User: The target is a bacterial immunity protein.

Target sequence: MSEANFANKVERAFVQLIEERAESRFKKGEFAAKLWPEMSPKAAASRWTSIRTKASNTGKPQSVSVADAQRMAEVIGKELSYLLAVAAERASGQK

Starting minibinder sequence: SDKEILIRLLKKLKDGDLKKTTLAELVLAIRLLRKLVVSGKVSPEDVKKYAKALIFVFKQMKIMKFDEEDLKKVKKFVEEVKKNN

Modelled complex:
């Protein structure tokens, strides 16, 4: 398995980990609104949906920027390095 | 080559807009550094340089909370990379 393929799996596992942590703590739309307070609630929710599942115009999940990953970690209340380590461990088990 | 890709990613992370660098690209840089160390295809001095570049990028991004515990974890990772020579 290529390192690039593994890195993509880690990114997807990271998103899933964030989703699990957010679902237990935030009401519908609240998490996305906290990630991007500068956006309208509708725009923020759409961006989060595109990252979680797929963008409506491509049918593929949107990539997660380093900046957005840091926002997610901050809102969850964990260090990005910790969440990445958990995600990497999960991605290692997916084969 | 893996080394060329790593250098490009480190430069992108250092010079680039973190809104344009993906989490997968950051992970790839870390994985390629590990791979090059394990394979013995880089000198100990190059390993230190590449690891320091990653640490420097993390500090300058200010998007990660660096407290003393997290800094110790990053330093420990760098030291373990150095010992694989």
């Amino acid at each position: 398995m290529s390192e690039a393929n593994f890195a993509n799996k880690v990114e997807r596992a990271f998103v899933q980990l964030i989703e699990e942590r957010a679902e237990s703590r935030f009401k519908k739309g609240e998490f996305a609104a906290k990630l991007w307070p500068e956006m309208s609630p509708k725009a923020a929710a759409s961006r989060w949906t595109s990252i979680r599942t797929k963008a409506s115009n491509t049918g593929k999940p949107q990539s997660v920027s380093v900046a957005d990953a840091q926002r997610m970690a901050e809102v969850i209340g964990k260090e990005l390095s910790y969440l990445l380590a958990v995600a990497a461990e999960r991605a290692s088990g997916q084969k | 080559s893996d080394k060329e890709i790593l250098i490009r990613l480190l430069k992108k992370l250092k010079d680039g807009d973190l809104k344009k660098t993906t989490l997968a690209e950051l992970v790839l840089a870390i994985r390629l550094l590990r791979k090059l160390v394990v394979s013995g295809k880089v000198s100990p001095e190059d390993v230190k340089k590449y690891a320091k570049a990653l640490i420097f990028v993390f500090k300058q991004m200010k998007i990660m909370k660096f407290d003393e515990e997290d800094l110790k974890k990053v330093k420990k990772f760098v030291e373990e990379v150095k010992k694989n020579n």

Model: All structures and binding outcomes discussed here are computed predictions, not measurements.

User: What does L23→R do in the binder's second helix?

Model: Predicted affinity decreases sharply. Binder L23 nestles against target E11, F14, A69 and L84, with a backbone hydrogen bond to V64. The arginine mutant cannot be placed reliably, probably because this largely nonpolar site accommodates a long, charged side chain poorly. The starting design remains the template, the best so far, on which each mutant is built.

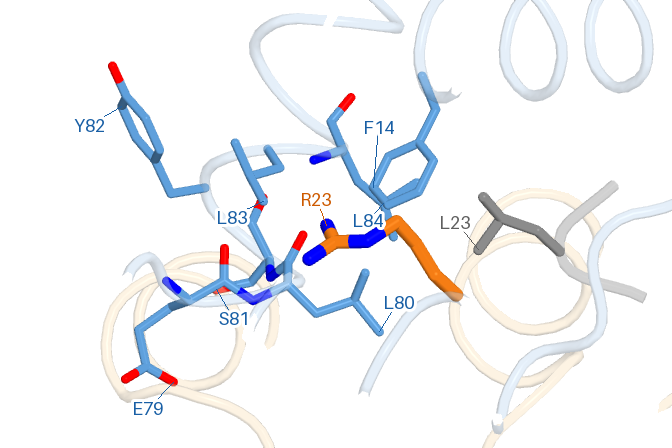
L23→R overlaid on the earlier pose near target F14 and L84, with the old side chain gray, the new one orange and target residues blue. Here and below, any dashes link polar atoms that lie close in one sampled model; the text counts only contacts that most of the models share.

User: What about I63→V/M64→K, where the third helix runs into a loop?

Model: Computed binding is essentially unchanged, and the template stays. Binder V63 gains a glancing contact with target E79, while position 64 still grazes E79 but leaves S81. Binder M61 also meets target L80, with no net benefit.

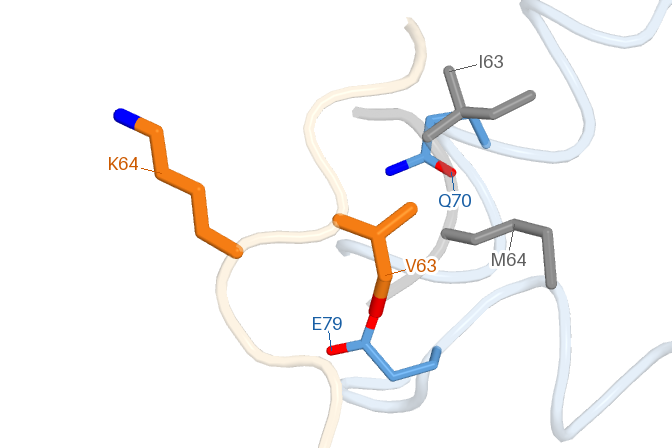
I63→V/M64→K near target Q70 and E79, with the old binder overlaid on the new pose.

User: And L18→V/D70→F?

Model: This mutant scores level with the template and is set aside. In the binder's loop, valine keeps leucine's packing and backbone hydrogen bonds with target V66 and A67. Binder position 70, in the fourth helix, has no lasting target contact either way.

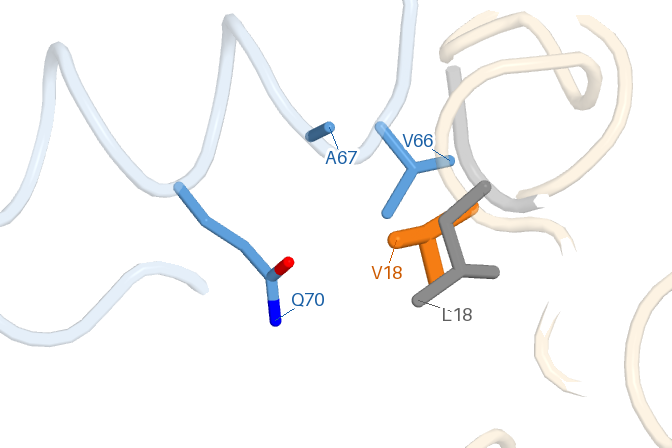
L18→V beside target V66, A67 and Q70.

User: How does L18→Y/I63→G fare?

Model: The predicted effect is neutral, so the template stands. Binder Y18 preserves the contacts with target V66 and A67, and position 63 stays unengaged. Contacts appear elsewhere, including a salt bridge from binder K62 to target E79, without improving the result.

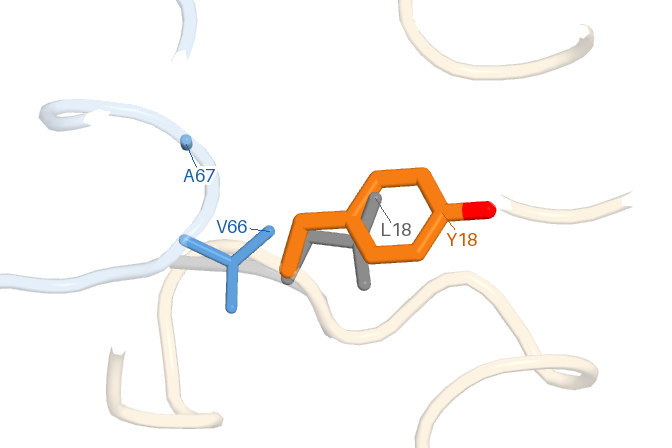
L18→Y beside target V66 and A67.

User: What happens with K19→E, in the loop before the second helix?

Model: Predicted affinity increases greatly. Binder K19 only skims target S65 and A67, whereas glutamate rests against A67 and forms a salt bridge with R71. That charge pairing plausibly outweighs repulsion from nearby target D68. The pose also shifts: binder F56 takes over from M61 against target V66, and binder M64 reaches target A85. This mutant becomes the template.

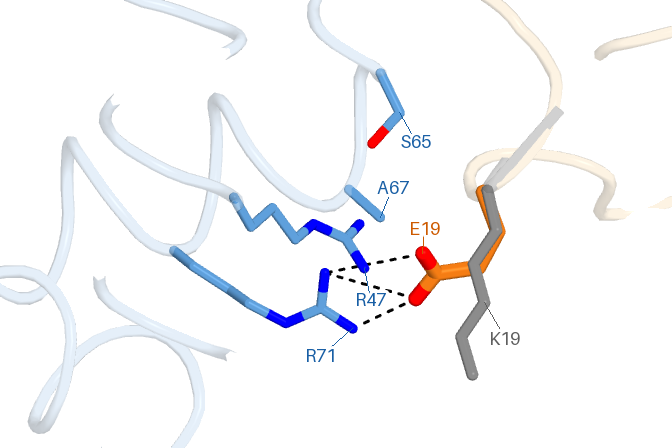
K19→E among target R47, S65, A67 and R71.

User: What does R31→K/K73→H do on that background?

Model: Computed binding goes down, so neither is kept. In the second helix, binder K31 still lies against target E3 and F6 but lacks arginine's salt bridge to E3, which binder K35 now supplies. Position 73, in the binder's fourth helix, has no stable target contact before or after. This pair alone cannot show which substitution is responsible.

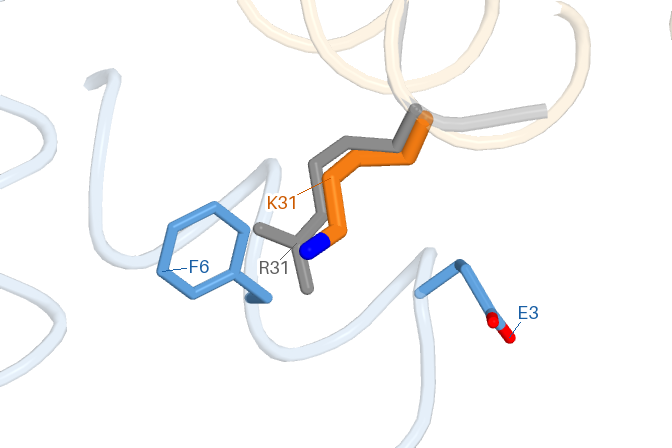
R31→K next to target E3 and F6.

User: And I63→G/E80→I?

Model: The pair is predicted to boost binding and is carried into the template. In the current pose, binder I63 leans on target S81 and Y82; glycine only brushes S81 and A85, while binder Q60 gains a hydrogen bond to the backbone of target S81. Removing bulk may let the third helix settle differently. Binder position 80 makes no persistent contact, but neither substitution can be credited separately.

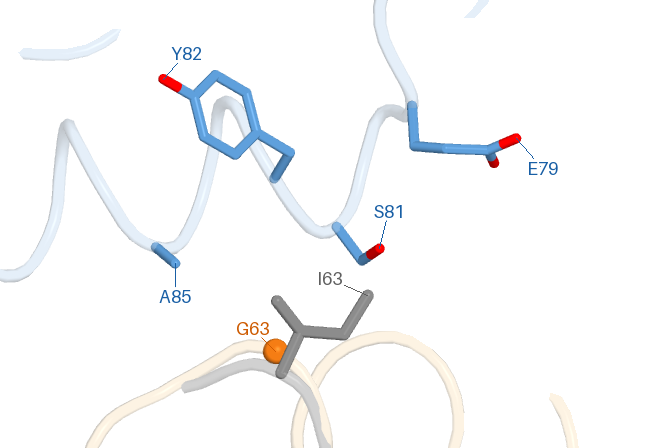
I63→G near target E79, S81, Y82 and A85.

User: What does K73→H do by itself?

Model: It scores below the template and is dropped. Neither lysine nor histidine consistently touches the target, so the contacts do not explain the loss. It does suggest that K73→H could account for the earlier decline with R31→K.

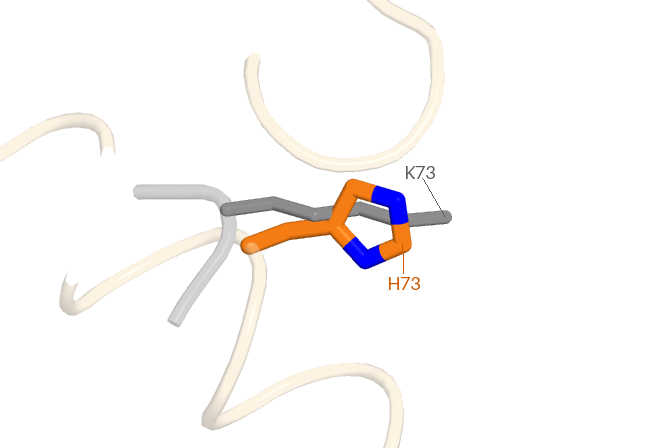
K73→H, with no target residue close enough to draw.

User: How about T22→S, just before the second helix?

Model: Predicted affinity holds steady, and the template keeps threonine. Binder T22 sits against target S63, while serine makes only faint contacts with target E11 and S63 through V66. Threonine's extra methyl group seems to contribute little.

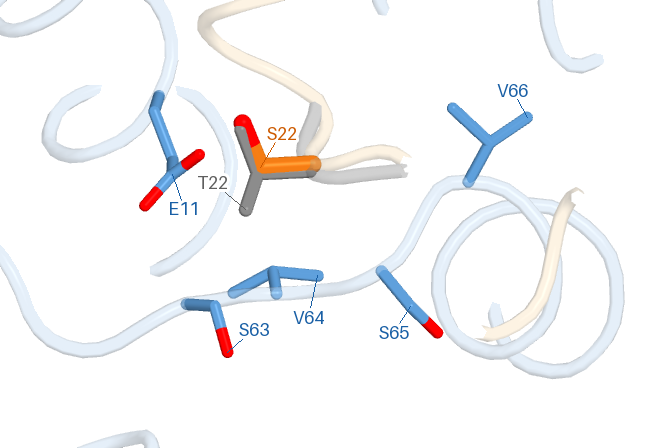
T22→S alongside target E11 and S63 through V66.

User: What comes of L18→F/K73→H?

Model: The predicted effect is strongly negative, and the pair is discarded. Binder F18 retains the contacts with target V66 and A67, and binder H73 now lies against target S81 and Y82. K73→H is already unfavorable alone, but these contacts do not explain the larger drop.

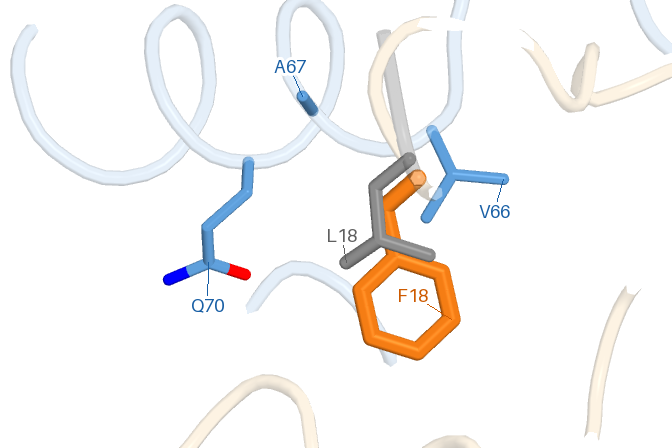
L18→F beside target V66, A67 and Q70.

User: And K73→H/N84→S?

Model: This combination is predicted to diminish binding, leaving the template as it is. Both positions are in the binder's fourth helix, and neither engages the target before or after. The result matches the other histidine mutants, with no evident cause at the interface.

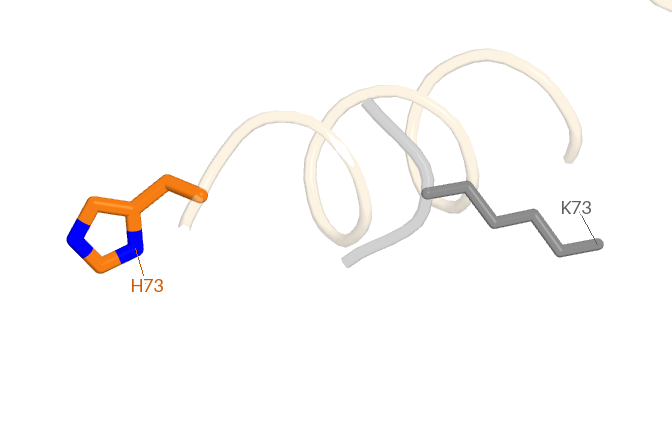
K73→H with the old binder overlaid on the new pose and no target residue near enough to draw.

User: What about K59→P/Q60→E, in the third helix?

Model: Computed binding goes down steeply, so both are rejected. Proline loses binder K59's light contacts with target E79 and S81. Binder E60 still hydrogen-bonds to target S81 but brings a negative charge close to target E79. Despite new contacts nearby, binder F56 leaves target V66, and binder M64 leaves target L84 and A85. Helix distortion by proline and charge repulsion are both plausible causes.

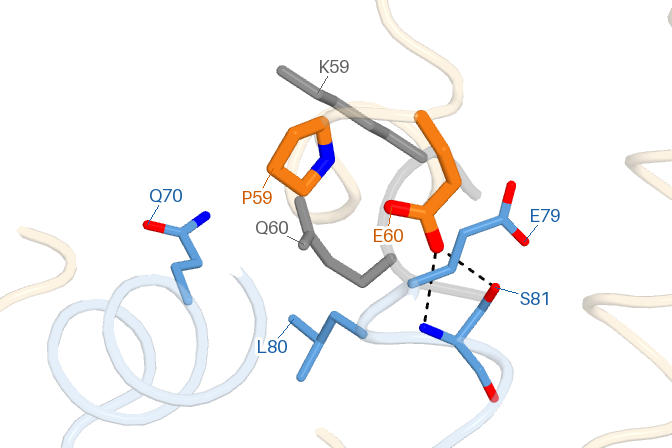
K59→P/Q60→E near target Q70, E79, L80 and S81, with the old binder overlaid on the new pose.

User: How does L18→F/R31→K compare?

Model: It scores about even with the template, which is retained. Binder F18 adds a contact with target Q70. Binder K31 gives up the salt bridge to target E3, and binder K35 again steps in. Both substitutions previously accompanied K73→H, which further implicates the histidine in those losses.

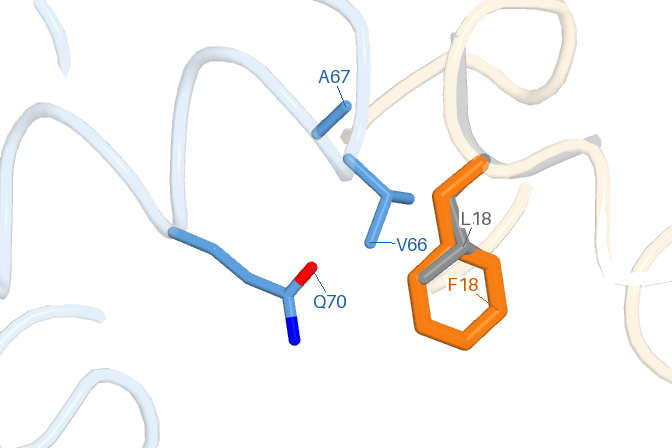
L18→F with target V66, A67 and Q70.

User: What does L18→Y do alone?

Model: Predicted affinity decreases markedly, so leucine stays. Tyrosine keeps the local contacts with target V66 and A67, but binder F56, Q60 and M64 lose their respective contacts with target V66, S81 and L84. Since tyrosine is tolerated alongside I63→G in the starting design, its cost seems to depend on the background, perhaps on the shifted pose.

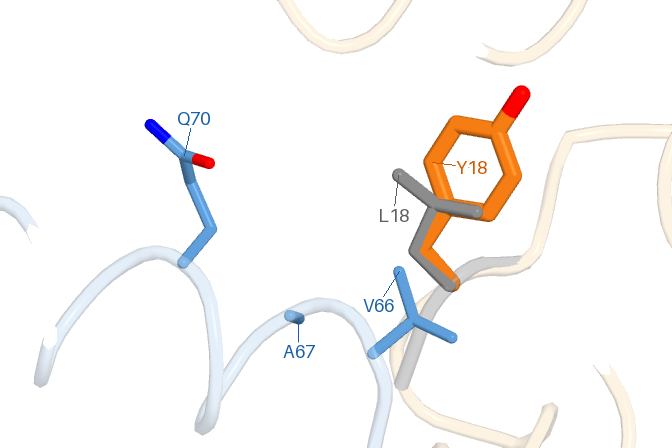
L18→Y with target V66, A67 and Q70.

User: And L28→I/R31→M, in the second helix?

Model: Computed binding hardly moves, and neither is adopted. Binder position 28 trades target E3 for A4 and A7. Binder M31 lies against target E3 and F6 without a salt bridge, while binder K35 pairs with target E3 and binder K59 with target E79. A charge at binder position 31 appears dispensable, possibly because K35 compensates.

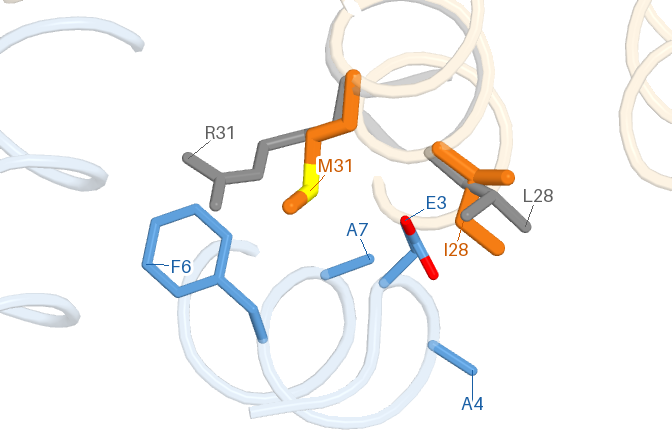
L28→I/R31→M facing target E3, A4, F6 and A7.

User: What about L18→F on its own?

Model: The predicted effect is negligible, so the template is unchanged. Phenylalanine preserves the contacts with target V66 and A67 and adds Q70. An aromatic ring evidently fits, which suggests that tyrosine's difficulty on this template comes from its hydroxyl group.

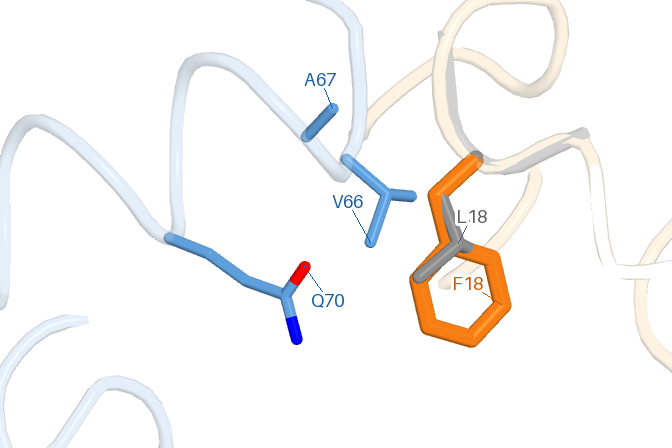
L18→F near target V66, A67 and Q70.

User: What happens with T21→V/L23→I?

Model: The mutant scores on a par with the template and is not kept. In the binder's loop, V21 maintains threonine's packing and backbone hydrogen bond with target V66, so the hydroxyl seems unnecessary. Binder I23 loses target F14 but gains V66 and a backbone hydrogen bond to E11.

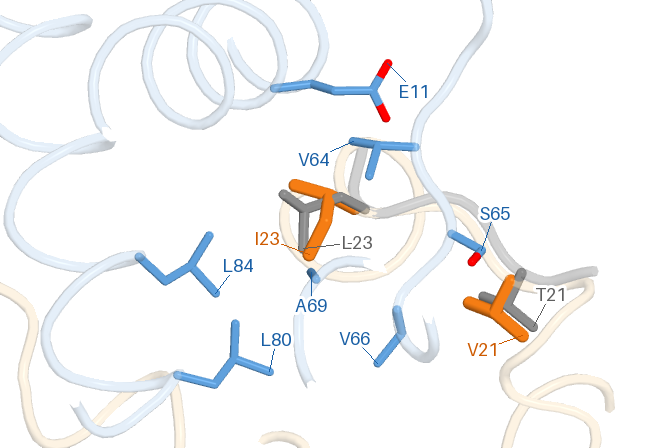
T21→V/L23→I among target E11, V64, V66, A69 and L84.

User: And L23→I alone?

Model: Predicted affinity stays about the same, and the template keeps leucine. Isoleucine again exchanges target F14 for V66 while holding on to E11, V64, A69 and L84. Set against arginine, this suggests that the site needs a nonpolar side chain but allows some variation in shape.

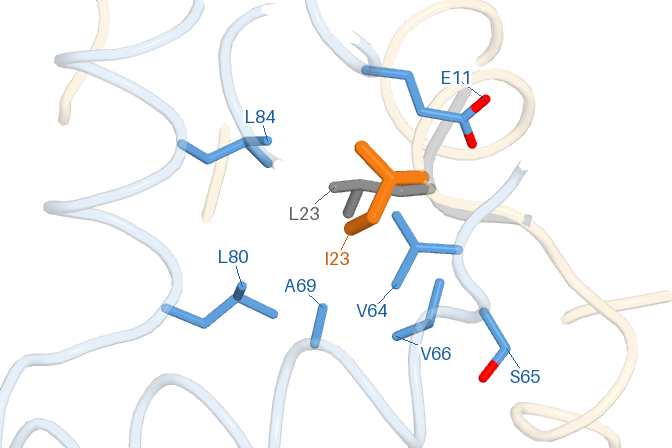
L23→I among target E11, V64, V66, A69 and L84.

User: Which design is best overall, and what does this target want from a binder?

Model: The best carries K19→E/I63→G/E80→I and scores far above the starting design, with a confidently modelled interface.

Final sequence: SDKEILIRLLKKLKDGDLEKTTLAELVLAIRLLRKLVVSGKVSPEDVKKYAKALIFVFKQMKGMKFDEEDLKKVKKFVEIVKKNN

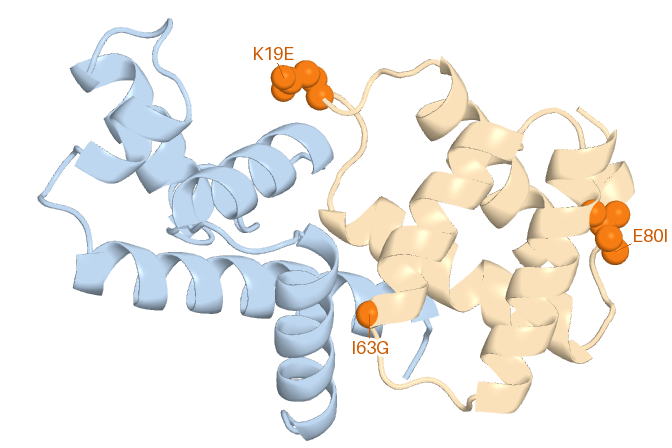
The final complex, with the target pale blue, the binder pale orange and K19→E/I63→G/E80→I marked by orange spheres.

The predictions favor a binder whose backbone hydrogen-bonds to target V64, V66 and A67 through binder positions 18, 21 and 23. Position 23 suits leucine or isoleucine, position 21 threonine or valine, and position 18 leucine or phenylalanine. The clearest gain is glutamate at binder position 19, which pairs with target R47 and R71 in the final complex.

Around this core, nonpolar binder residues cover the target: A24 and V27 at target A7, L26 and F56 at target V66, and M64 at target L84, A85 and A88. Binder Q60 bonds to the backbone of target S81, and binder G63 and I80 are favored as a pair. Binder position 31 accepts arginine, lysine or methionine, all long enough to reach target F6.

In the binder, the predictions argue against arginine at 23, histidine at 73, tyrosine at 18 in the final background, and proline at 59 combined with glutamate at 60.